# A nanobody against a mycobacterial GAF domain-containing protein

The starting design is a nanobody that rests all three of its binding loops, CDR1 to CDR3, against surface loops of a GAF domain-containing protein from Mycobacterium.

Target sequence: MSWCTVLRSSGGELHRLAGSPGAPETRANSAPWLPIERAAALDGGADWVPQAWRDMDTTMVAAPLGDTHTAVVLGRPGPEFRPSEVARLGYLAGIVATMLR

Starting nanobody: EVQLVESGGGLVQPGGSLRLSCAASGRLSSFAITAWFRQAPGQEREFVAGIKRRRDKTLYADSVRGRFTNSRDNSKNTLYLQMNSLRAEDTAVYYCAAAYGYYADEEPKEGSYSYWGQGTLVTVSS

Numbering runs sequentially along each chain, not by an antibody scheme, and residues belong to the binder unless marked as the target's. Arg27 and Ser29 in CDR1 meet target Asp47. In CDR2, Arg53 forms a salt bridge with target Asp43, and Arg54 with target Asp57 and Glu80. CDR3 lays Tyr100, Tyr102 and Tyr103 along the target between Pro32 and Ala41. All structures and binding effects here are computed, not measured.

## The charged edges

Problem: Evaluate Arg55Lys: better binder, worse binder, or equivalent?

Solution: Equivalent, by prediction. Arg55 in CDR2 only grazes target Asp57, and lysine makes no lasting contact, so little seems to be at stake. The starting design remains the parent, the best design so far, on which the next variant is built.

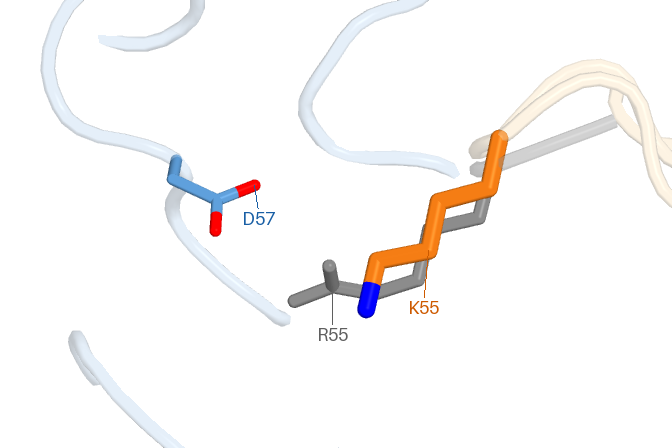
Arg55Lys near target Asp57, with the old side chain gray, the new one orange and target residues blue. In every panel, a dashed line is a polar contact in that particular model; the text goes by what most predictions agree on, which may be fewer bonds.

Problem: True or false: Ser29Gly, Glu106Asp and Gly111Lys together would boost affinity.

Solution: True, predicted affinity goes up, and this variant becomes the parent. Gly29 gives up serine's side-chain hydrogen bond to target Asp47 but keeps the backbone one. The shorter Asp106 loses a salt bridge to target Arg38, while Lys111 gains a backbone hydrogen bond to that residue. Arg54 also lets go of target Asp57. These contacts do not clearly explain the gain, and no single mutation can be credited.

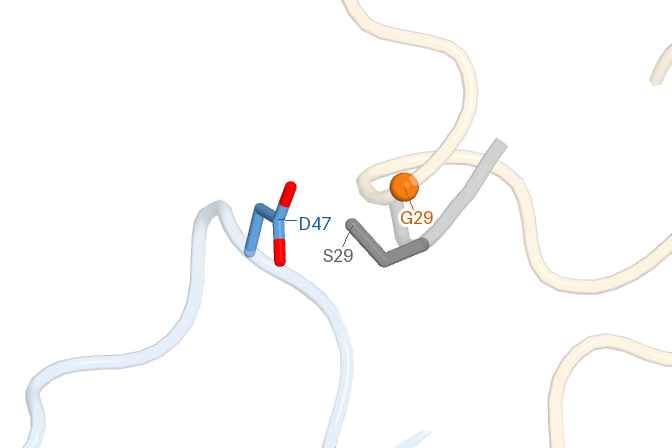
Ser29Gly beside target Asp47.

## The CDR2 arginines and CDR3 tyrosines

Problem: Should Arg53Thr, Arg54Leu and Tyr103Arg go into the affinity-maturation round?

Solution: No; they are predicted to undermine binding severely, leaving no reliable bound arrangement. In the parent, the arginines pair with target Asp43 and Glu80, and Tyr103 lies against target Arg38 and Ala40. Removing those salt bridges while placing a positive charge beside a target arginine is a plausible cause.

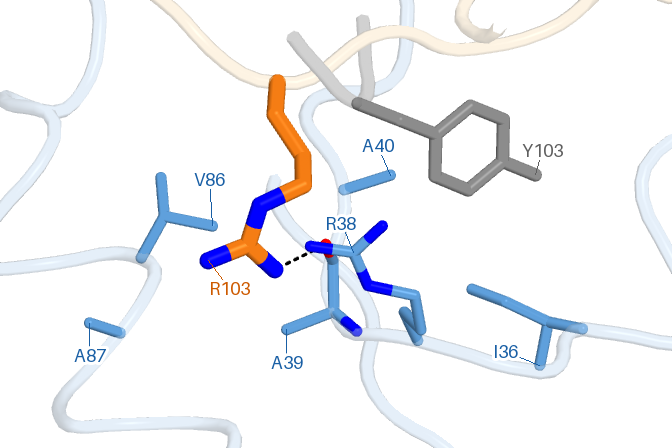
Tyr103Arg near target Arg38, Ala39 and Ala40.

Problem: Evaluate Tyr100Trp with Asp105Phe: better, worse, or equivalent?

Solution: Far worse in the prediction, which cannot place the variant with confidence. Tyr100 rests on target Pro32 and Trp33, whereas Asp105 has no stable partner. The larger tryptophan may fit poorly, though the mutations are not tested apart.

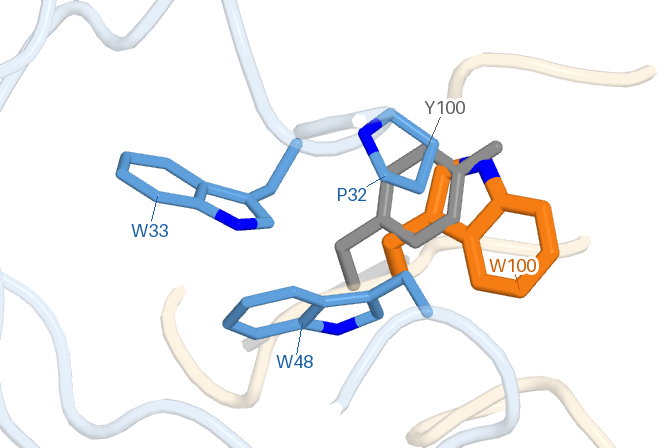
Tyr100Trp near target Pro32, Trp33 and Trp48.

Problem: True or false: Gly29Pro, Arg53Ile and Tyr102Arg would raise affinity.

Solution: False; predicted affinity goes down. Pro29 and Arg102 keep their backbone hydrogen bonds to target Asp47 and Ala41, and Ser30 gains bonds to target Asp47 and Trp48. Ile53, however, loses arginine's salt bridge to target Asp43 and its hydrogen bond to target Gly45. Arg102 pairs with target Glu80 while Arg54 loses that partner, so the new salt bridge may merely replace an old one.

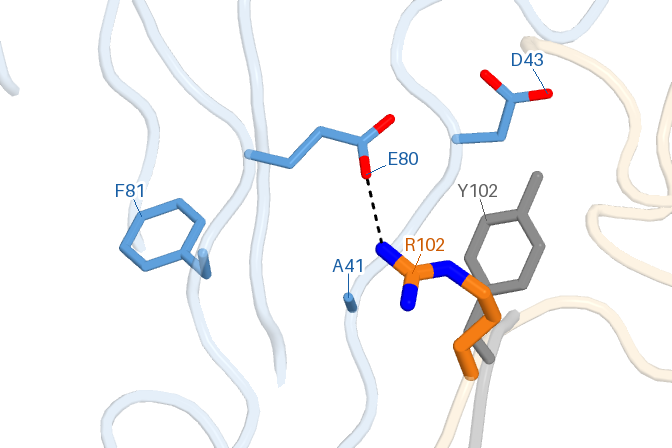
Tyr102Arg near target Ala41, Asp43 and Glu80.

Problem: Should Tyr100Leu be carried forward?

Solution: No; modelled binding falls sharply, and no convincing complex emerges. This single mutation shows that position 100 matters. Leucine is hydrophobic too, so target Pro32 and Trp33 probably favor something more specific, such as the size and flat face of tyrosine's ring.

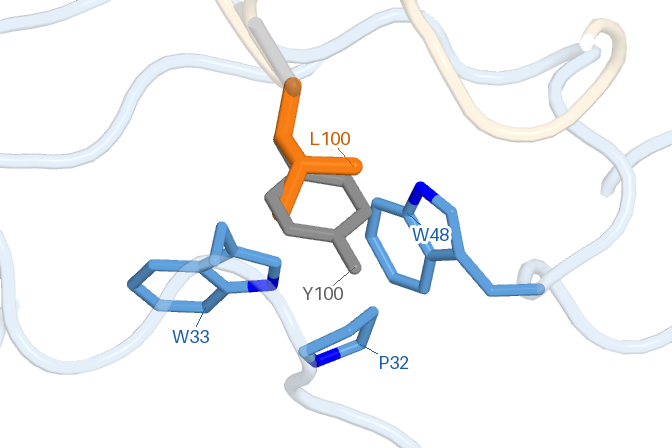
Tyr100Leu near target Pro32, Trp33 and Trp48.

## CDR1 and the target's aspartates

Problem: Evaluate Gly29Val: better binder, worse binder, or equivalent?

Solution: A worse binder, as computed. Valine touches target Asp47 but loses the backbone hydrogen bond to it, and Arg53 slips off target Ala46. New bonds from Ser30 to target Asp47 and Trp48, and from Arg54 to target Asp57, do not compensate. A branched side chain may disturb a loop shape that glycine adopts easily.

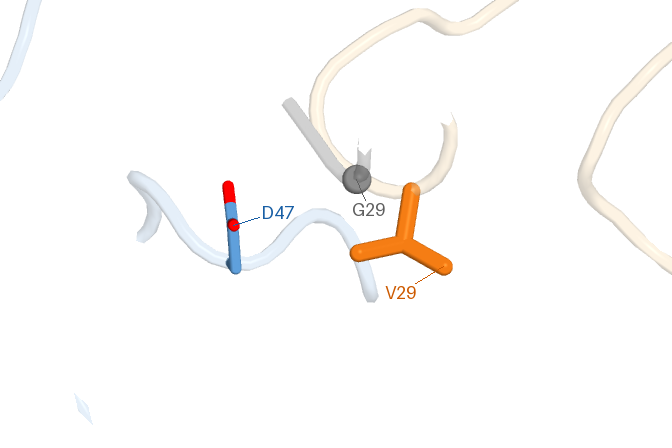
Gly29Val beside target Asp47.

Problem: True or false: Ala32Ser would strengthen binding.

Solution: False; predicted affinity drops steeply, and the binder's placement becomes uncertain. Ala32 only brushes target Asp43, so its contacts do not explain the loss. The position may have little tolerance for extra bulk or polarity.

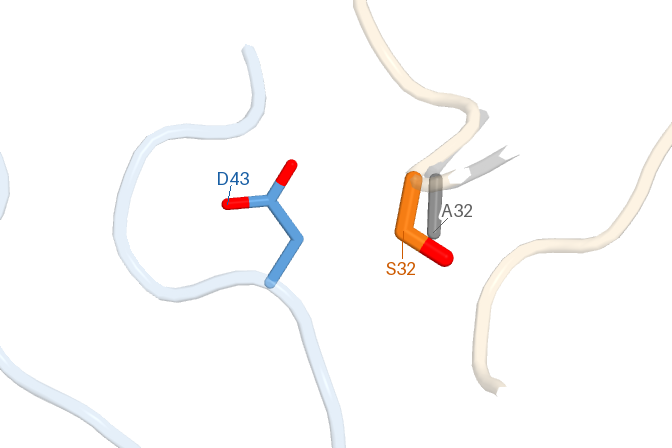
Ala32Ser beside target Asp43.

## Around the target's Leu42 and Glu80

Problem: Should Arg54Gln go into the maturation round?

Solution: Optional; predicted binding is about the same, and the parent is kept. Glutamine replaces the salt bridge to target Glu80 with a hydrogen bond, suggesting that a neutral polar partner is enough here.

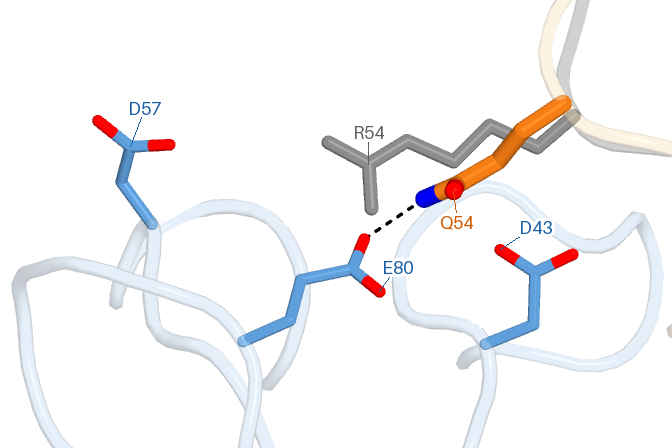
Arg54Gln near target Asp43, Asp57 and Glu80.

Problem: Evaluate Gly101Val with Glu110Leu: better, worse, or equivalent?

Solution: Better by prediction, and both mutations enter the parent. Gly101 hardly reaches target Ala41, whereas valine nestles against target Trp33, Ala40 and Leu42. Neighboring Tyr102 gains a hydrogen bond to target Asp43. Filling this hydrophobic patch is the likely benefit, since position 110 makes no lasting contact before or after, but the variant does not isolate it.

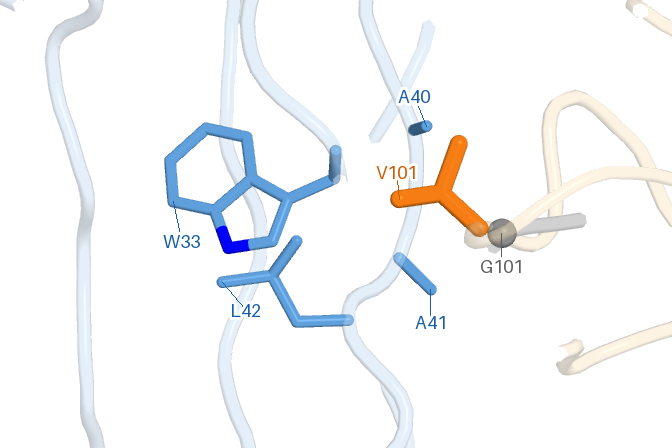
Gly101Val among target Trp33, Ala40, Ala41 and Leu42.

## The flanks at the target's Asp47 and Arg38

Problem: True or false: Gly29Tyr with Lys111Glu would boost affinity.

Solution: False; computed affinity goes down. Like valine, Tyr29 leans on target Asp47 at the expense of the backbone hydrogen bond. Ser30 no longer rests on target Trp48, and Tyr102 loses its bond to target Asp43. Glu111 keeps the backbone bond to target Arg38 despite the charge reversal, which hints that position 29 is the larger problem.

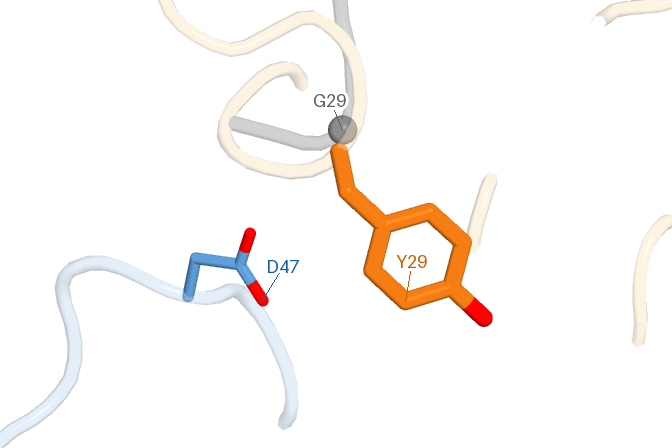
Gly29Tyr beside target Asp47.

Problem: Should Ala32Asn, Tyr103Asp and Ser112Gln be carried forward?

Solution: No; binding is expected to be much weaker, with no dependable complex. Ala32 and Ser112 only skim target Asp43 and Arg38, respectively, while Tyr103 covers target Arg38 and Ala40. Losing that ring and enlarging the sensitive position 32 could each contribute.

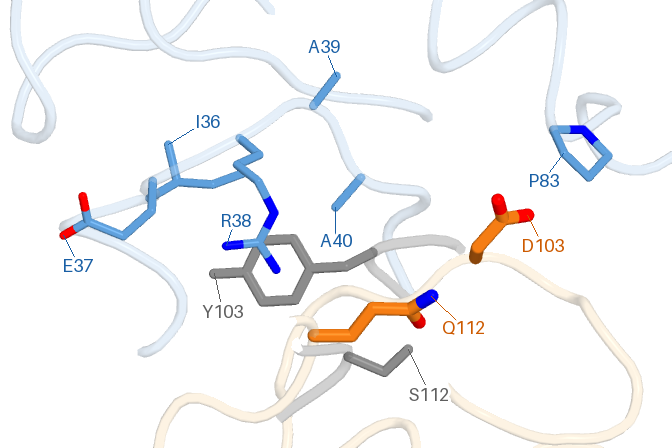
Tyr103Asp and Ser112Gln, laid onto the parent's pose, near target Arg38, Ala40 and Pro83.

Problem: Evaluate Arg27Gly: better binder, worse binder, or equivalent?

Solution: A better binder in the prediction, and the new parent. The salt bridge from Arg27 to target Asp47 disappears and nothing replaces it, so contacts do not account for the gain. Glycine may let CDR1 settle with less strain.

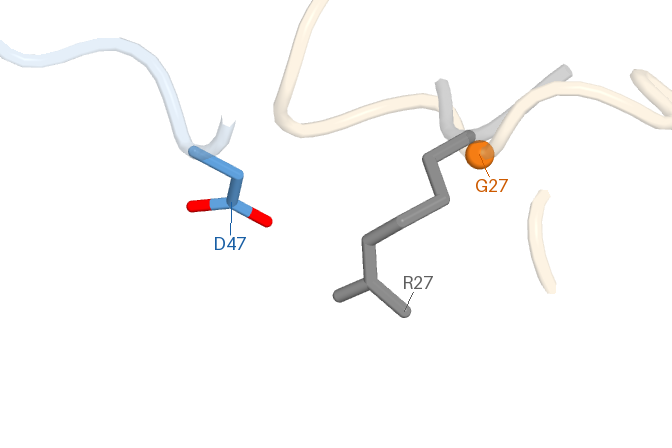
Arg27Gly near target Asp47.

## Along the target from Pro32 to Ala46

Problem: True or false: Tyr100Arg, Tyr103Glu and Lys111Leu would raise affinity.

Solution: False; predicted affinity falls a long way. Arg100 still lies on target Pro32 and Trp33, but Glu103 loses tyrosine's hold on target Arg38 and Ala40, and Leu111 loses the backbone bond to target Arg38. Ser30 also parts from target Trp48. New contacts from Ala32 to target Asp43 and from Tyr102 to target Leu42 apparently cannot make up the difference.

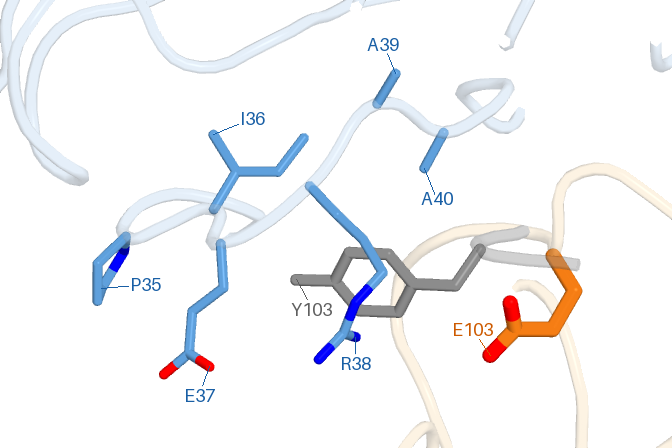
Tyr103Glu near target Glu37, Arg38 and Ala40.

Problem: Should Ala32Arg, Arg54Asn and Lys111Thr go into the maturation round?

Solution: No; modelled binding suffers badly, and no trustworthy placement is found. In the parent, Arg54 reaches target Glu80 and the backbone of target Leu42, and Lys111 bonds to target Arg38. Since position 54 tolerates glutamine while position 32 rejects even serine, the bulky Arg32 is the leading suspect, though unproven.

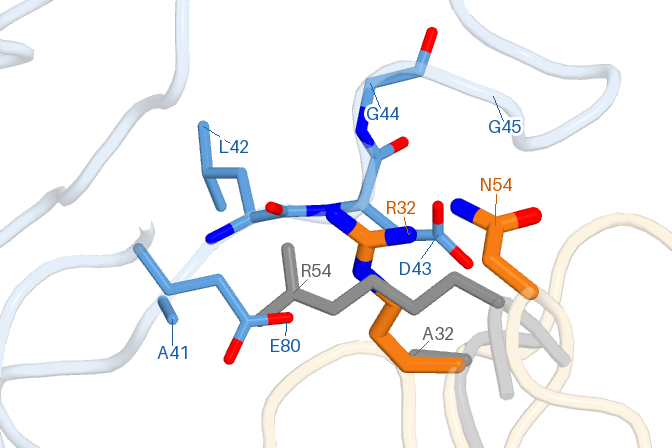
Arg54Asn and Ala32Arg, laid onto the parent's pose, near target Leu42, Asp43 and Glu80.

Problem: Evaluate Tyr100Trp with Val101Ser: better, worse, or equivalent?

Solution: Far worse, as computed, with the bound arrangement unresolved. Tyr100 and Val101 together cover target Pro32, Trp33, Ala40 and Leu42. Small, polar serine probably suits that nonpolar surface poorly, and tryptophan again accompanies a large loss without being tested alone.

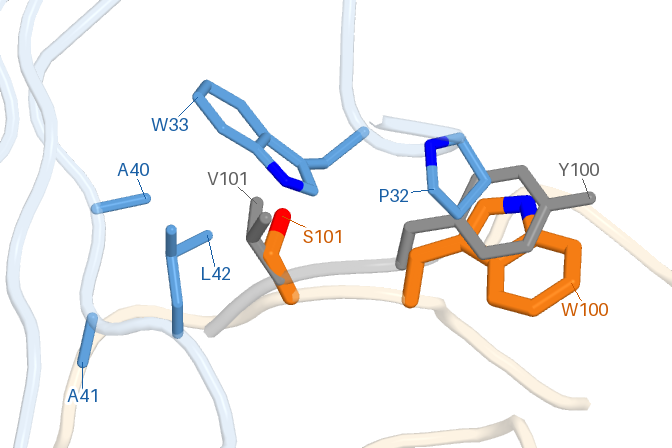
Val101Ser and Tyr100Trp near target Pro32, Trp33, Ala40 and Leu42.

Problem: True or false: Arg53Leu, Arg54Leu and Tyr102Glu would strengthen binding.

Solution: False; expected affinity drops heavily, and the variant cannot be reliably positioned. Leucines cannot reproduce the salt bridges to target Asp43 and Glu80. Glutamate also puts a negative charge where Tyr102 bonds to target Asp43, so repulsion may add to the lost attraction.

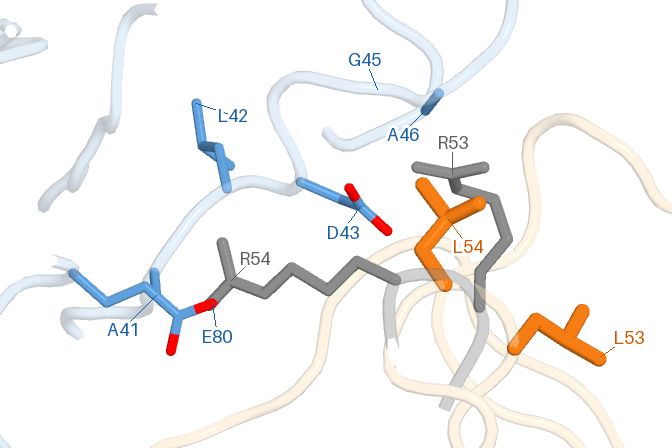
Arg53Leu and Arg54Leu near target Asp43, Gly45 and Glu80.

Problem: Should Tyr102Asp and Tyr103Gly be carried forward?

Solution: No; they are predicted to weaken binding greatly. Asp102 loses the backbone hydrogen bond to target Ala41 and the contact with target Asp43. Gly103 has no side chain to lay against target Arg38 and Ala40, and Val101 comes away from target Leu42. The rings may therefore also help hold CDR3 in place.

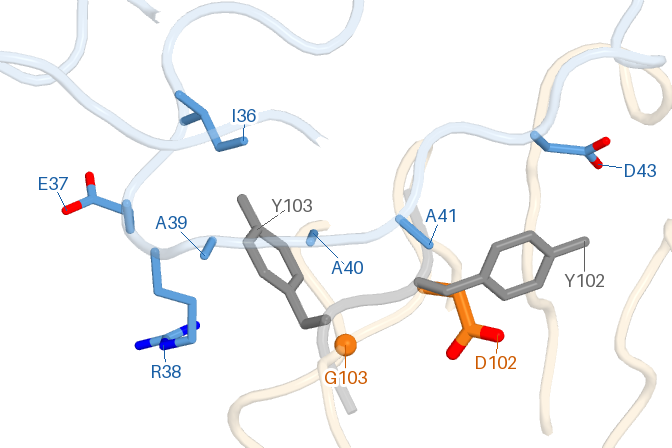
Tyr102Asp and Tyr103Gly near target Arg38, Ala40, Ala41 and Asp43.

## The whole interface

The best design carries Arg27Gly, Ser29Gly, Gly101Val, Glu106Asp, Glu110Leu and Gly111Lys. It is predicted to bind far better than the start, with a confidently modelled interface.

Final nanobody: EVQLVESGGGLVQPGGSLRLSCAASGGLGSFAITAWFRQAPGQEREFVAGIKRRRDKTLYADSVRGRFTNSRDNSKNTLYLQMNSLRAEDTAVYYCAAAYVYYADDEPKLKSYSYWGQGTLVTVSS

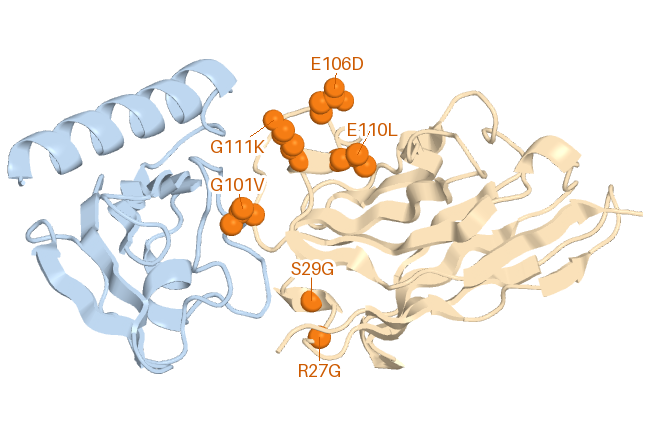
The final complex, with the target pale blue, the binder pale orange and side chains that differ from the start as orange spheres.

The predictions favor a CDR3 that covers the target's nonpolar loop surface: Tyr100 on target Pro32 and Trp33, a compact hydrophobic Val101 against target Trp33, Ala40 and Leu42, Tyr102 bonded to target Ala41 and Asp43, and Tyr103 on target Arg38 and Ala40. In CDR2, they favor Arg53 opposite target Asp43 and a hydrogen-bond donor, arginine or glutamine, at 54 opposite target Glu80. CDR1 fares best with small residues: glycine at 27 and 29, and alanine at 32.

They disfavor bulk at 29, anything tried larger than alanine at 32, and replacement of Arg53 or the three contacting tyrosines, although much of that evidence comes from combined mutations. The salt bridges at 27, 54 and 106 appear dispensable, so close fit and backbone hydrogen bonds look like better guides here than adding charge pairs.